Sequence variants of a minibinder against a YbjN domain-containing protein

The target is a YbjN domain-containing protein from Planctomycetaceae bacterium.

Target sequence: MRTMMTRVTIAVTGVLFVLGAWAVDWSDAADTSTSTGAIDSEGLGRMLRSLGVKPRAAGSRYDFEFHSKQGGQEWDFAMSAVISQNGGTIWVMAWLEEMPAKASKVPAAALLRMLSENDRLGNGKFFAYDRRNRRFLMQRVVRNQRITPAKLRAVFEDVAKGVMGSHSIWSVARWDKKAPARQSSVPPAPPAERRRR

Starting binder sequence: MSEPERELRELQRVVLEKLAEEFPEHRDAVERTQREMPELIFLLLNAASPVAGYRGYRRLGNRPAARAVGDQALANLRATLAEHRRIRQ

Modelled complex:
């Protein structure tokens, strides 16, 4: 009926309008990638090993632990890296906490703070939520061009810095604002089921 | 209804109640959306967050990354809408 279609249309239109107003010009995103210096998935695995991490292959995704010490803090991170299906980008993910089992423990303000923090993370980093695994994560996407071990390490350190610097935003224990942070690491990456696109 | 599905609806309810408070002239539409789109909260995270990434990559001149996160946002939106239509069947 018209009323039910109007309700769904309003909600969908509201989200599309926000996306449309911000994601303006797809024609400028035309891919000109003759990918000089691009790596494939096997090359990504070799570079990860050359950095001293122990990558575990999960399909085309590599899962690994990354150790970083910055500003007197020392953390172990559960990270993943994967080459996009068209080969043009490398997605780097740091896996954060699982969403609480009870929805009543998720304050709307915490979600809004994550969205607001995206504008401050820098280098294109943003928070995301993996619905299949019920996990929050931080992502950075780099061009698959002239990739070196030093570049990858710099990307991992940048993501680590973003995760550490935003801990009060993404830590479920900190959402009540009374519990001090006690974690020195985050849970392992969830099992991969499908490659990212 | 399964326990994960019940939990998803509760999260949606909380977010939509905040939206109805901020936009009271749309309260009826927001409340109906709450009942009919259990995936909305995750749509906000999975679609809106990549837009911030997209803007950042455009400023950096990283067009392939901007394209990739934009494509992911649209794919996330399409998947959420398809799940919403399936649930309503």
């Amino acid at each position: 009926m018209r009323t039910m279609m109007t309700r769904v249309t309003i909600a969908v239109t509201g989200v599309l309008f926000v996306l449309g107003a911000w994601a303006v010009d797809w024609s400028d995103a035309a891919d000109t990638s003759t990918s000089t210096g691009a790596i494939d998935s096997e090359g990504l695995g070799r570079m990860l090993r050359s950095l001293g991490v122990k990558p575990r292959a999960a399909g085309s995704r590599y899962d690994f632990e990354f150790h970083s010490k910055q500003g007197g803090q020392e953390w172990d991170f559960a990270m993943s890296a994967v080459i996009s299906q068209n080969g043009g980008t490398i997605w780097v993910m740091a896996w954060l906490e699982e969403m609480p089992a009870k929805a009543s423990k998720v304050p709307a303000a915490a979600l809004l703070r994550m969205l607001s923090e995206n504008d401050r993370l820098g280098n294109g980093k943003f928070f995301a939520y993996d619905r299949r695994n019920r996990r929050f994560l931080m992502q950075r996407v780099v061009r698959n061009q002239r990739i070196t071990p030093a570049k990858l390490r710099a990307v991992f350190e940048d993501v680590a810095k973003g995760v550490m610097g935003s801990h009060s935003i993404w830590s479920v224990a900190r959402w009540d604002k009374k519990a001090p942070a006690r974690q020195s690491s985050v849970p392992p990456a969830p099992p991969a089921e499908r490659r990212r696109r | 209804m399964s326990e994960p599905e019940r939990e998803l609806r509760e999260l949606q309810r909380v977010v939509l109640e905040k939206l109805a408070e901020e936009f009271p002239e749309h309260r009826d539409a927001v409340e109906r959306t709450q009942r009919e789109m259990p995936e909305l909260i995750f749509l906000l995270l999975n679609a809106a967050s990549p837009v911030a990434g997209y803007r950042g990559y455009r400023r950096l001149g990283n067009r392939p990354a901007a394209r990739a996160v934009g494509d992911q946002a649209l794919a996330n939106l399409r998947a959420t809408l398809a799940e919403h239509r399936r649930i309503r069947q």

All structures and binding outcomes described here are computed predictions rather than measurements.

(1) F42L and L45W alter helix 3 of the starting binder, where Phe42 rests against target Met99 and Tyr129, and Leu45 against target Leu115. One would expect this variant to bind much more tightly than the start, and it becomes the current lead. In a shifted pose, Leu42 keeps both partners and adds target Phe136. Trp45 hydrogen-bonds to the backbone of target Leu111 and lies among Leu111, Met114, Leu115, Phe127, Ala128, Tyr129 and Phe136. The indole probably fills a hydrophobic pocket too large for leucine, although the two mutations' contributions cannot be separated.

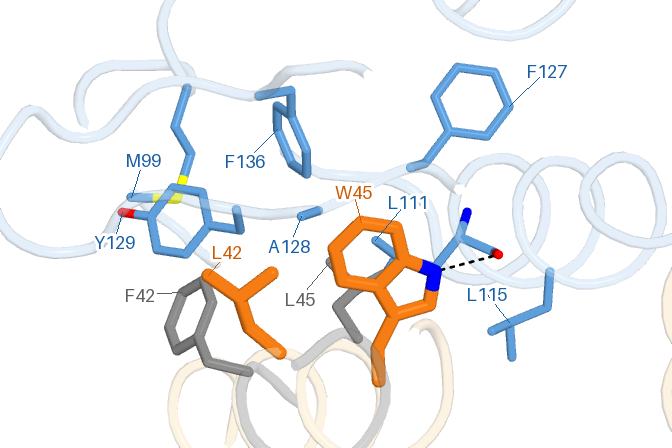
F42L and L45W (old side chains gray, new ones orange) among target residues (blue) including Met99, Leu111, Leu115, Tyr129 and Phe136. In every panel, a dashed line is a polar contact in that particular model; the text goes by what most predictions agree on, which may be fewer bonds.

(2) P50H replaces a helix 3 proline that contacts target Phe126. The mutation is predicted to enhance affinity and is carried forward. His50 still meets Phe126, while the pose adjusts and binder Glu83 gains a salt bridge to target Arg131. Removing proline may regularize the helix, and an imidazole may suit the aromatic neighbor better.

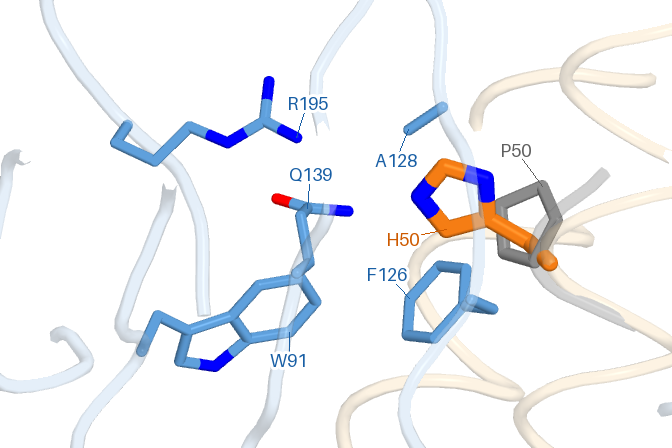
P50H with target residues including Trp91, Phe126 and Gln139.

(3) Q72F changes a helix 4 glutamine lying against target Trp91. When it is introduced, the modelled complex is tighter, and the variant becomes the current lead. Phe72 keeps the same partner, plausibly offering the indole a better nonpolar surface than an amide does. The binder also resettles, bringing its Glu10 and Leu11 against target Leu112 and drawing its Pro38 away from target Ala103 and Ser104.

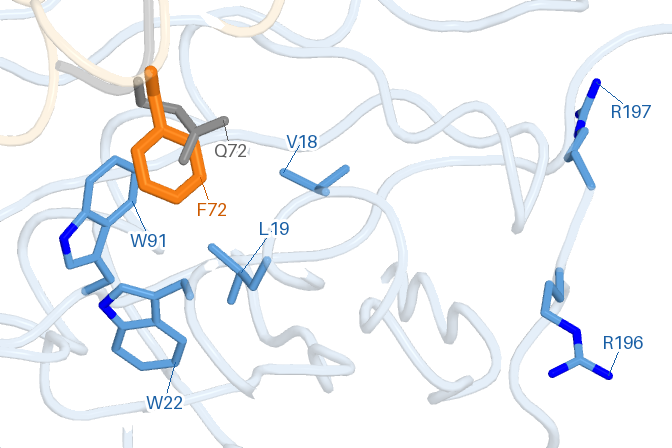
Q72F with target residues including Trp22 and Trp91.

(4) L60Q substitutes the helix 3 leucine that leans on target Asn123. This variant is expected to bind far more weakly than the current lead, which is retained. Gln60 only grazes target Asn123 and Gly124, and the pose moves. Although Asn123 is polar, the contact seems to depend on nonpolar packing that a flexible amide supplies poorly.

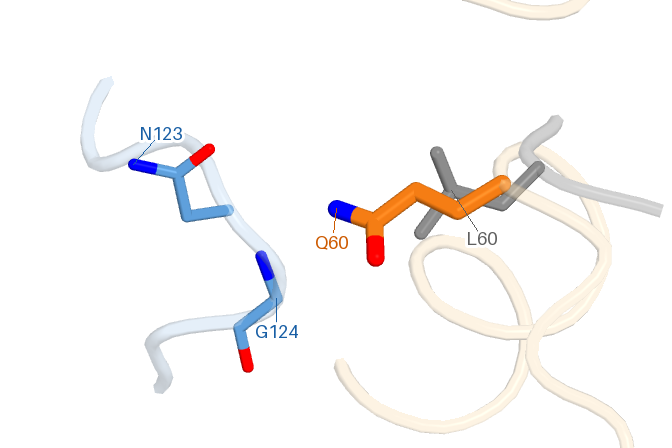
L60Q beside target Asn123 and Gly124, with the old binder overlaid on the new pose.

(5) H50K and F72Q are made together. In the current lead, His50 contacts target Phe126 and now also hydrogen-bonds to Gln139, while Phe72 meets target Trp91. The pair is predicted to reduce affinity sharply and is not kept. Lys50 and Gln72 still reach their aromatic partners in an altered pose, but the Gln139 bond is gone. Reversing the favorable mutation of variant 3 probably explains part of the loss; the share due to lysine is unknown.

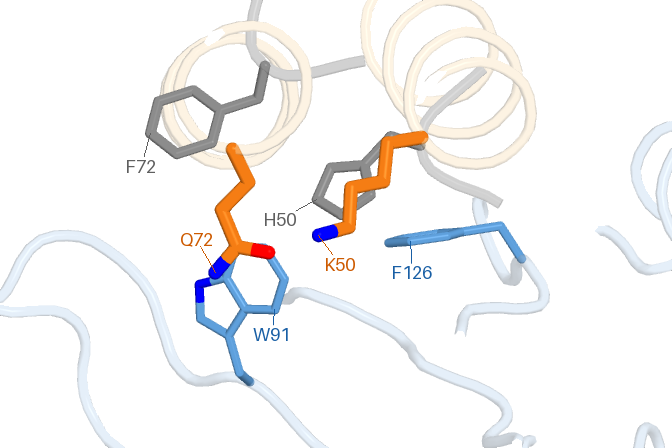
H50K and F72Q near target Phe126 and Trp91, with the old binder overlaid on the new pose.

(6) W45M and N62V change the tryptophan in the target's hydrophobic pocket and a binder loop asparagine that touches and hydrogen-bonds to target Arg143. With both introduced, the computed complex is far weaker, and the current lead stands. The binder cannot be placed reliably, so its new contacts are unknown. Methionine lacks the indole's bulk and hydrogen-bond donor, and valine lacks asparagine's amide, so either could be responsible.

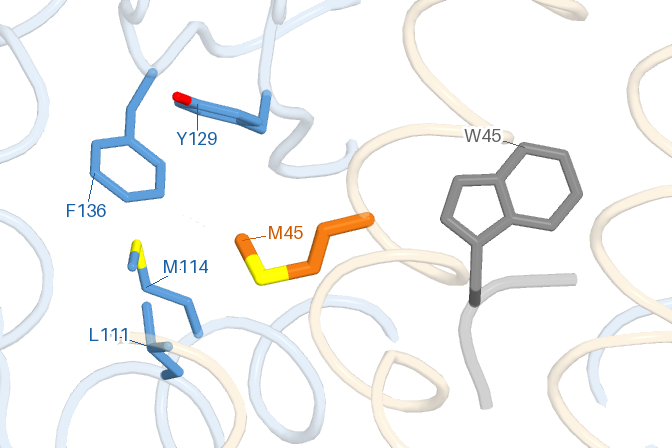
W45M with target Leu111, Met114, Tyr129 and Phe136, the old binder superimposed on the new pose.

(7) L43W replaces a helix 3 leucine touching target Tyr129 and Arg131. One would expect this variant to bind about as tightly as the current lead, which stays in place. Trp43 contacts only Arg131, and binder Glu83 loses its salt bridge to that residue. Position 43 appears to have room for a large ring without profiting from it.

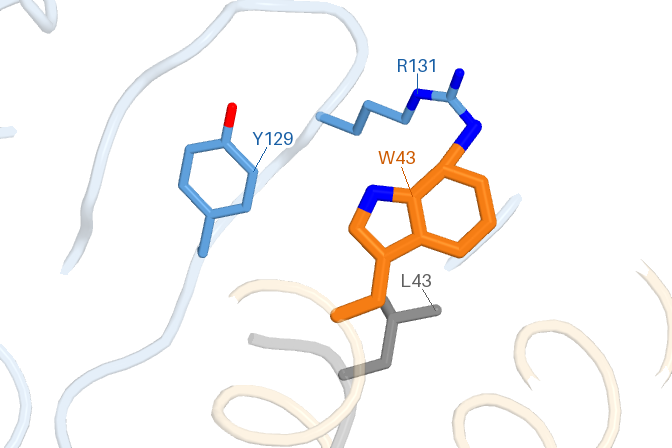
L43W beside target Tyr129 and Arg131.

(8) L60N and F72M alter the binder's contacts with target Asn123 and Trp91, respectively. In the model this is a strongly affinity-reducing change, and it is set aside. Met72 still lies on Trp91, but Asn60 has no lasting contact, and helix 1 loses packing as the pose changes. The result fits the cost of a polar residue 60 in variant 4, though losing the ring at 72 may contribute.

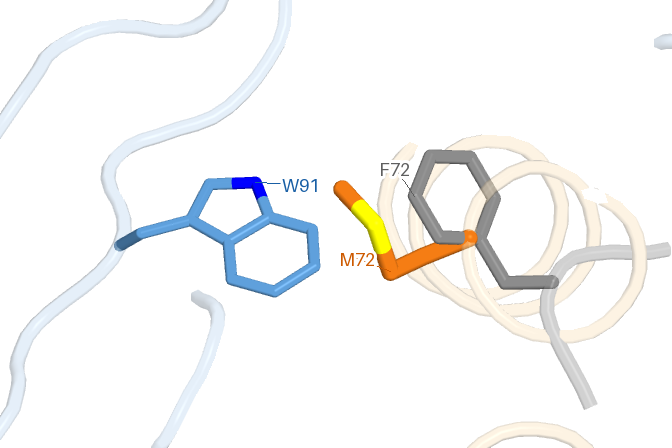
F72M against target Trp91, with the old binder overlaid on the new pose.

(9) A52E and E83Q change a helix 3 alanine set against target Asn118 and the helix 4 glutamate paired with target Arg131. When they are introduced, the predicted complex is much weaker, so neither is kept. Glu52 touches target Leu115 and hydrogen-bonds to Asn118, and Gln83 hydrogen-bonds to target Arg131, yet the binder moves and gives up helix 1 contacts. Since variant 7 loses the salt bridge without evident cost, the likelier cause is a larger, charged side chain beside the hydrophobic pocket, although A52E is not tested alone.

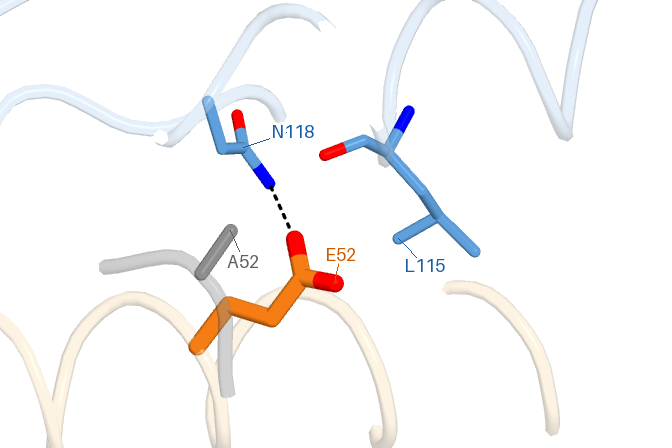
A52E beside target Leu115 and Asn118.

(10) Y57L replaces a helix 3 tyrosine that lies against target Gly124 and Val141 and hydrogen-bonds to their backbones. The variant is expected to bind much more weakly than the current lead and is dropped. Leu57 touches only Gly124 in a displaced pose. Leucine has neither the reach nor the hydroxyl to bridge these target segments, which probably accounts for the loss.

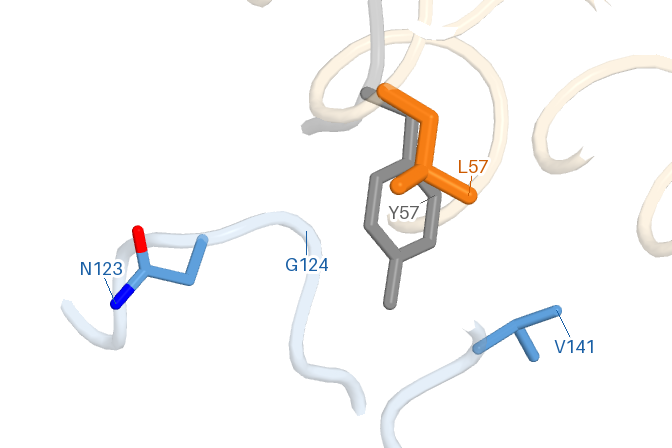
Y57L near target Asn123, Gly124 and Val141, the old binder superimposed on the new pose.

(11) L43Y and E83W replace the leucine next to target Tyr129 and Arg131 and the glutamate salt-bridged to Arg131. The combination is predicted to be roughly affinity-neutral, leaving the current lead unchanged. Tyr43 keeps both neighbors, whereas Trp83 makes no persistent target contact. This again suggests that the salt bridge contributes little.

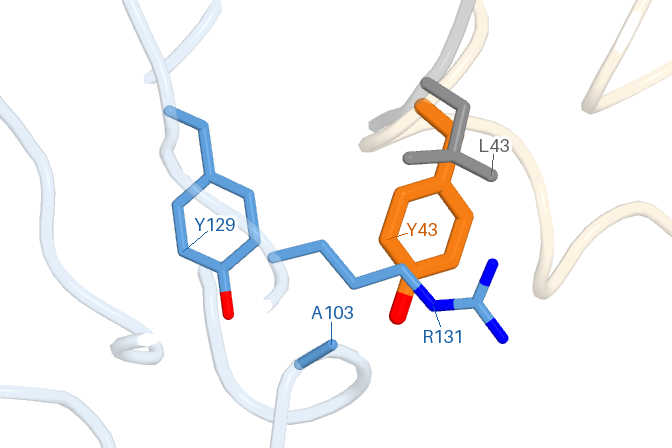
L43Y with target Ala103, Tyr129 and Arg131.

(12) L43Y alone changes the same leucine beside target Tyr129 and Arg131. With this mutation, predicted binding is essentially no different, and the current lead keeps Leu43. Tyr43 preserves both contacts and adds a hydrogen bond to Arg131, which may merely replace one made with water. Comparison with variant 11 indicates that E83W has little effect alongside Tyr43.

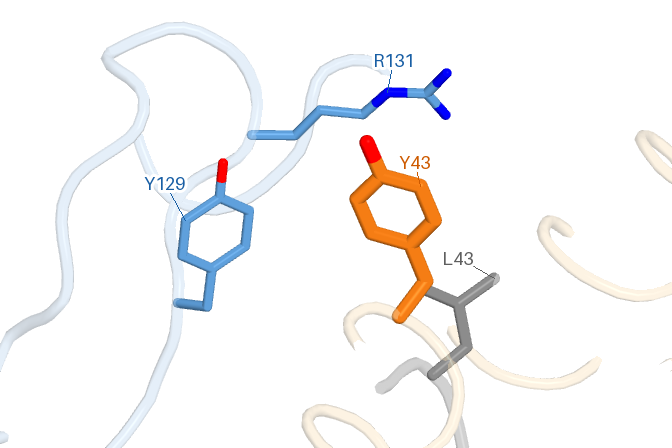
L43Y beside target Tyr129 and Arg131.

(13) L8V and L11T lie in helix 1, where Leu8 brushes target Ala108 and Leu11 sits against target Ala108, Leu111 and Leu112. One would expect far weaker binding than for the current lead, which is retained. Neither new residue holds a stable contact, and binder Glu10 and Val14 come off target Leu112. A short, polar threonine is probably a poor match for this nonpolar patch, though L8V may share responsibility.

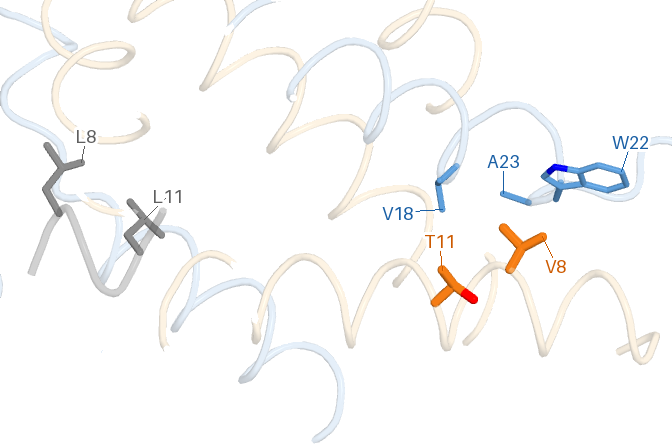
L8V and L11T with target Val18, Trp22 and Ala23, the old binder overlaid on the new pose.

(14) E7P replaces a helix 1 glutamate in marginal contact with target Ala108, Ala109 and Leu112. The mutation is computed to lower affinity greatly and is not adopted. Pro7 makes no consistent contact, and binder Glu10 and Leu11 lose packing against the target. The faint contacts of Glu7 hardly explain so large an effect; more likely, proline distorts the helix that presents these neighbors.

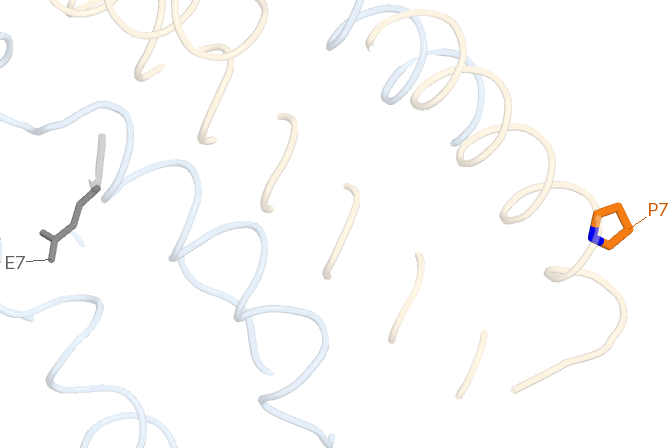
E7P with the old binder overlaid on the new pose and no target residue near enough to draw.

(15) Y57T changes the tyrosine that bridges the backbones of target Gly124 and Val141. When it is introduced, the modelled complex is much weaker, so Tyr57 stays. Thr57 only skims these residues, and the binder shifts. Together with variant 10, this suggests that neither a nonpolar side chain nor a short hydroxyl-bearing one can stand in for a hydroxyl held out on a ring.

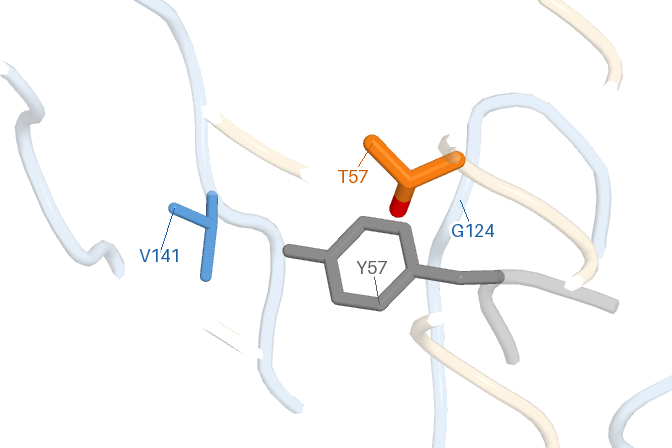
Y57T near target Gly124 and Val141, the old binder superimposed on the new pose.

(16) L42A and L60P alter helix 3, where Leu42 nestles among target Met99, Leu111, Tyr129 and Phe136, and Leu60 meets target Asn123. This variant is expected to bind far more weakly than the current lead and is discarded. Its placement is too uncertain to assign contacts. Alanine may leave a hydrophobic gap, and proline may both disturb the helix and forfeit leucine's packing, but the effects cannot be separated.

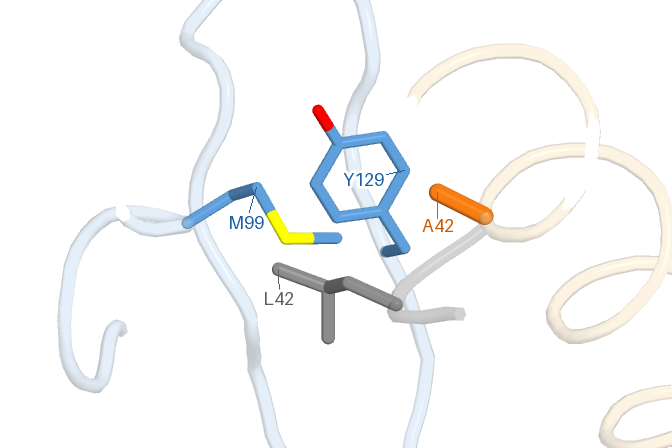
L42A near target Met99 and Tyr129, with the old binder overlaid on the new pose.

The best design overall is variant 3, which carries F42L, L45W, P50H and Q72F. It is predicted to bind far more tightly than the start, and its interface is modelled with confidence.

Final binder sequence: MSEPERELRELQRVVLEKLAEEFPEHRDAVERTQREMPELILLLWNAASHVAGYRGYRRLGNRPAARAVGDFALANLRATLAEHRRIRQ

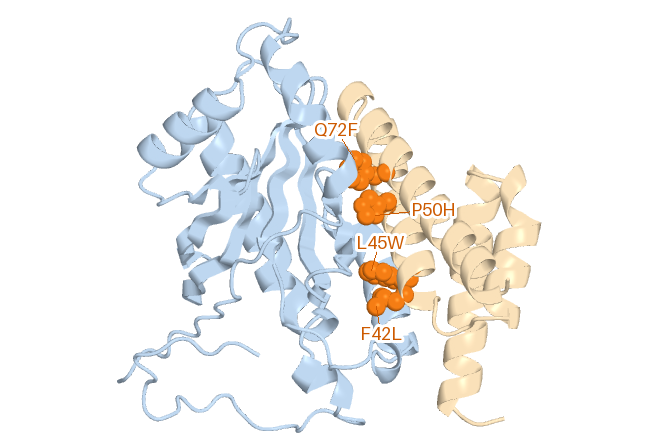
The final complex, with the target pale blue, the binder pale orange and side chains that differ from the start as orange spheres.

The predictions favor a binder that fills the target's hydrophobic pocket around Leu111, Tyr129 and Phe136 with Trp45, accompanied by Leu42. They also favor binder Tyr57 for reaching the backbones of target Gly124 and Val141, Leu60 against target Asn123, and rings at 50 and 72 facing target Phe126 and Trp91. An intact helix 1 with a nonpolar residue 11 appears to suit the target's Ala108, Leu111 and Leu112 patch. Binder Asn46, Ser49 and Asn62 add hydrogen bonds, though none is varied alone.

Binder positions 43 and 83 tolerate the aromatic residues tried, with no predicted gain. The models disfavor a shorter side chain at 57, a polar amide at 60 and proline at 7 or 50. On the less direct evidence of paired mutations, they also disfavor shrinking residues 11, 42 or 45, or replacing the small Ala52 with glutamate.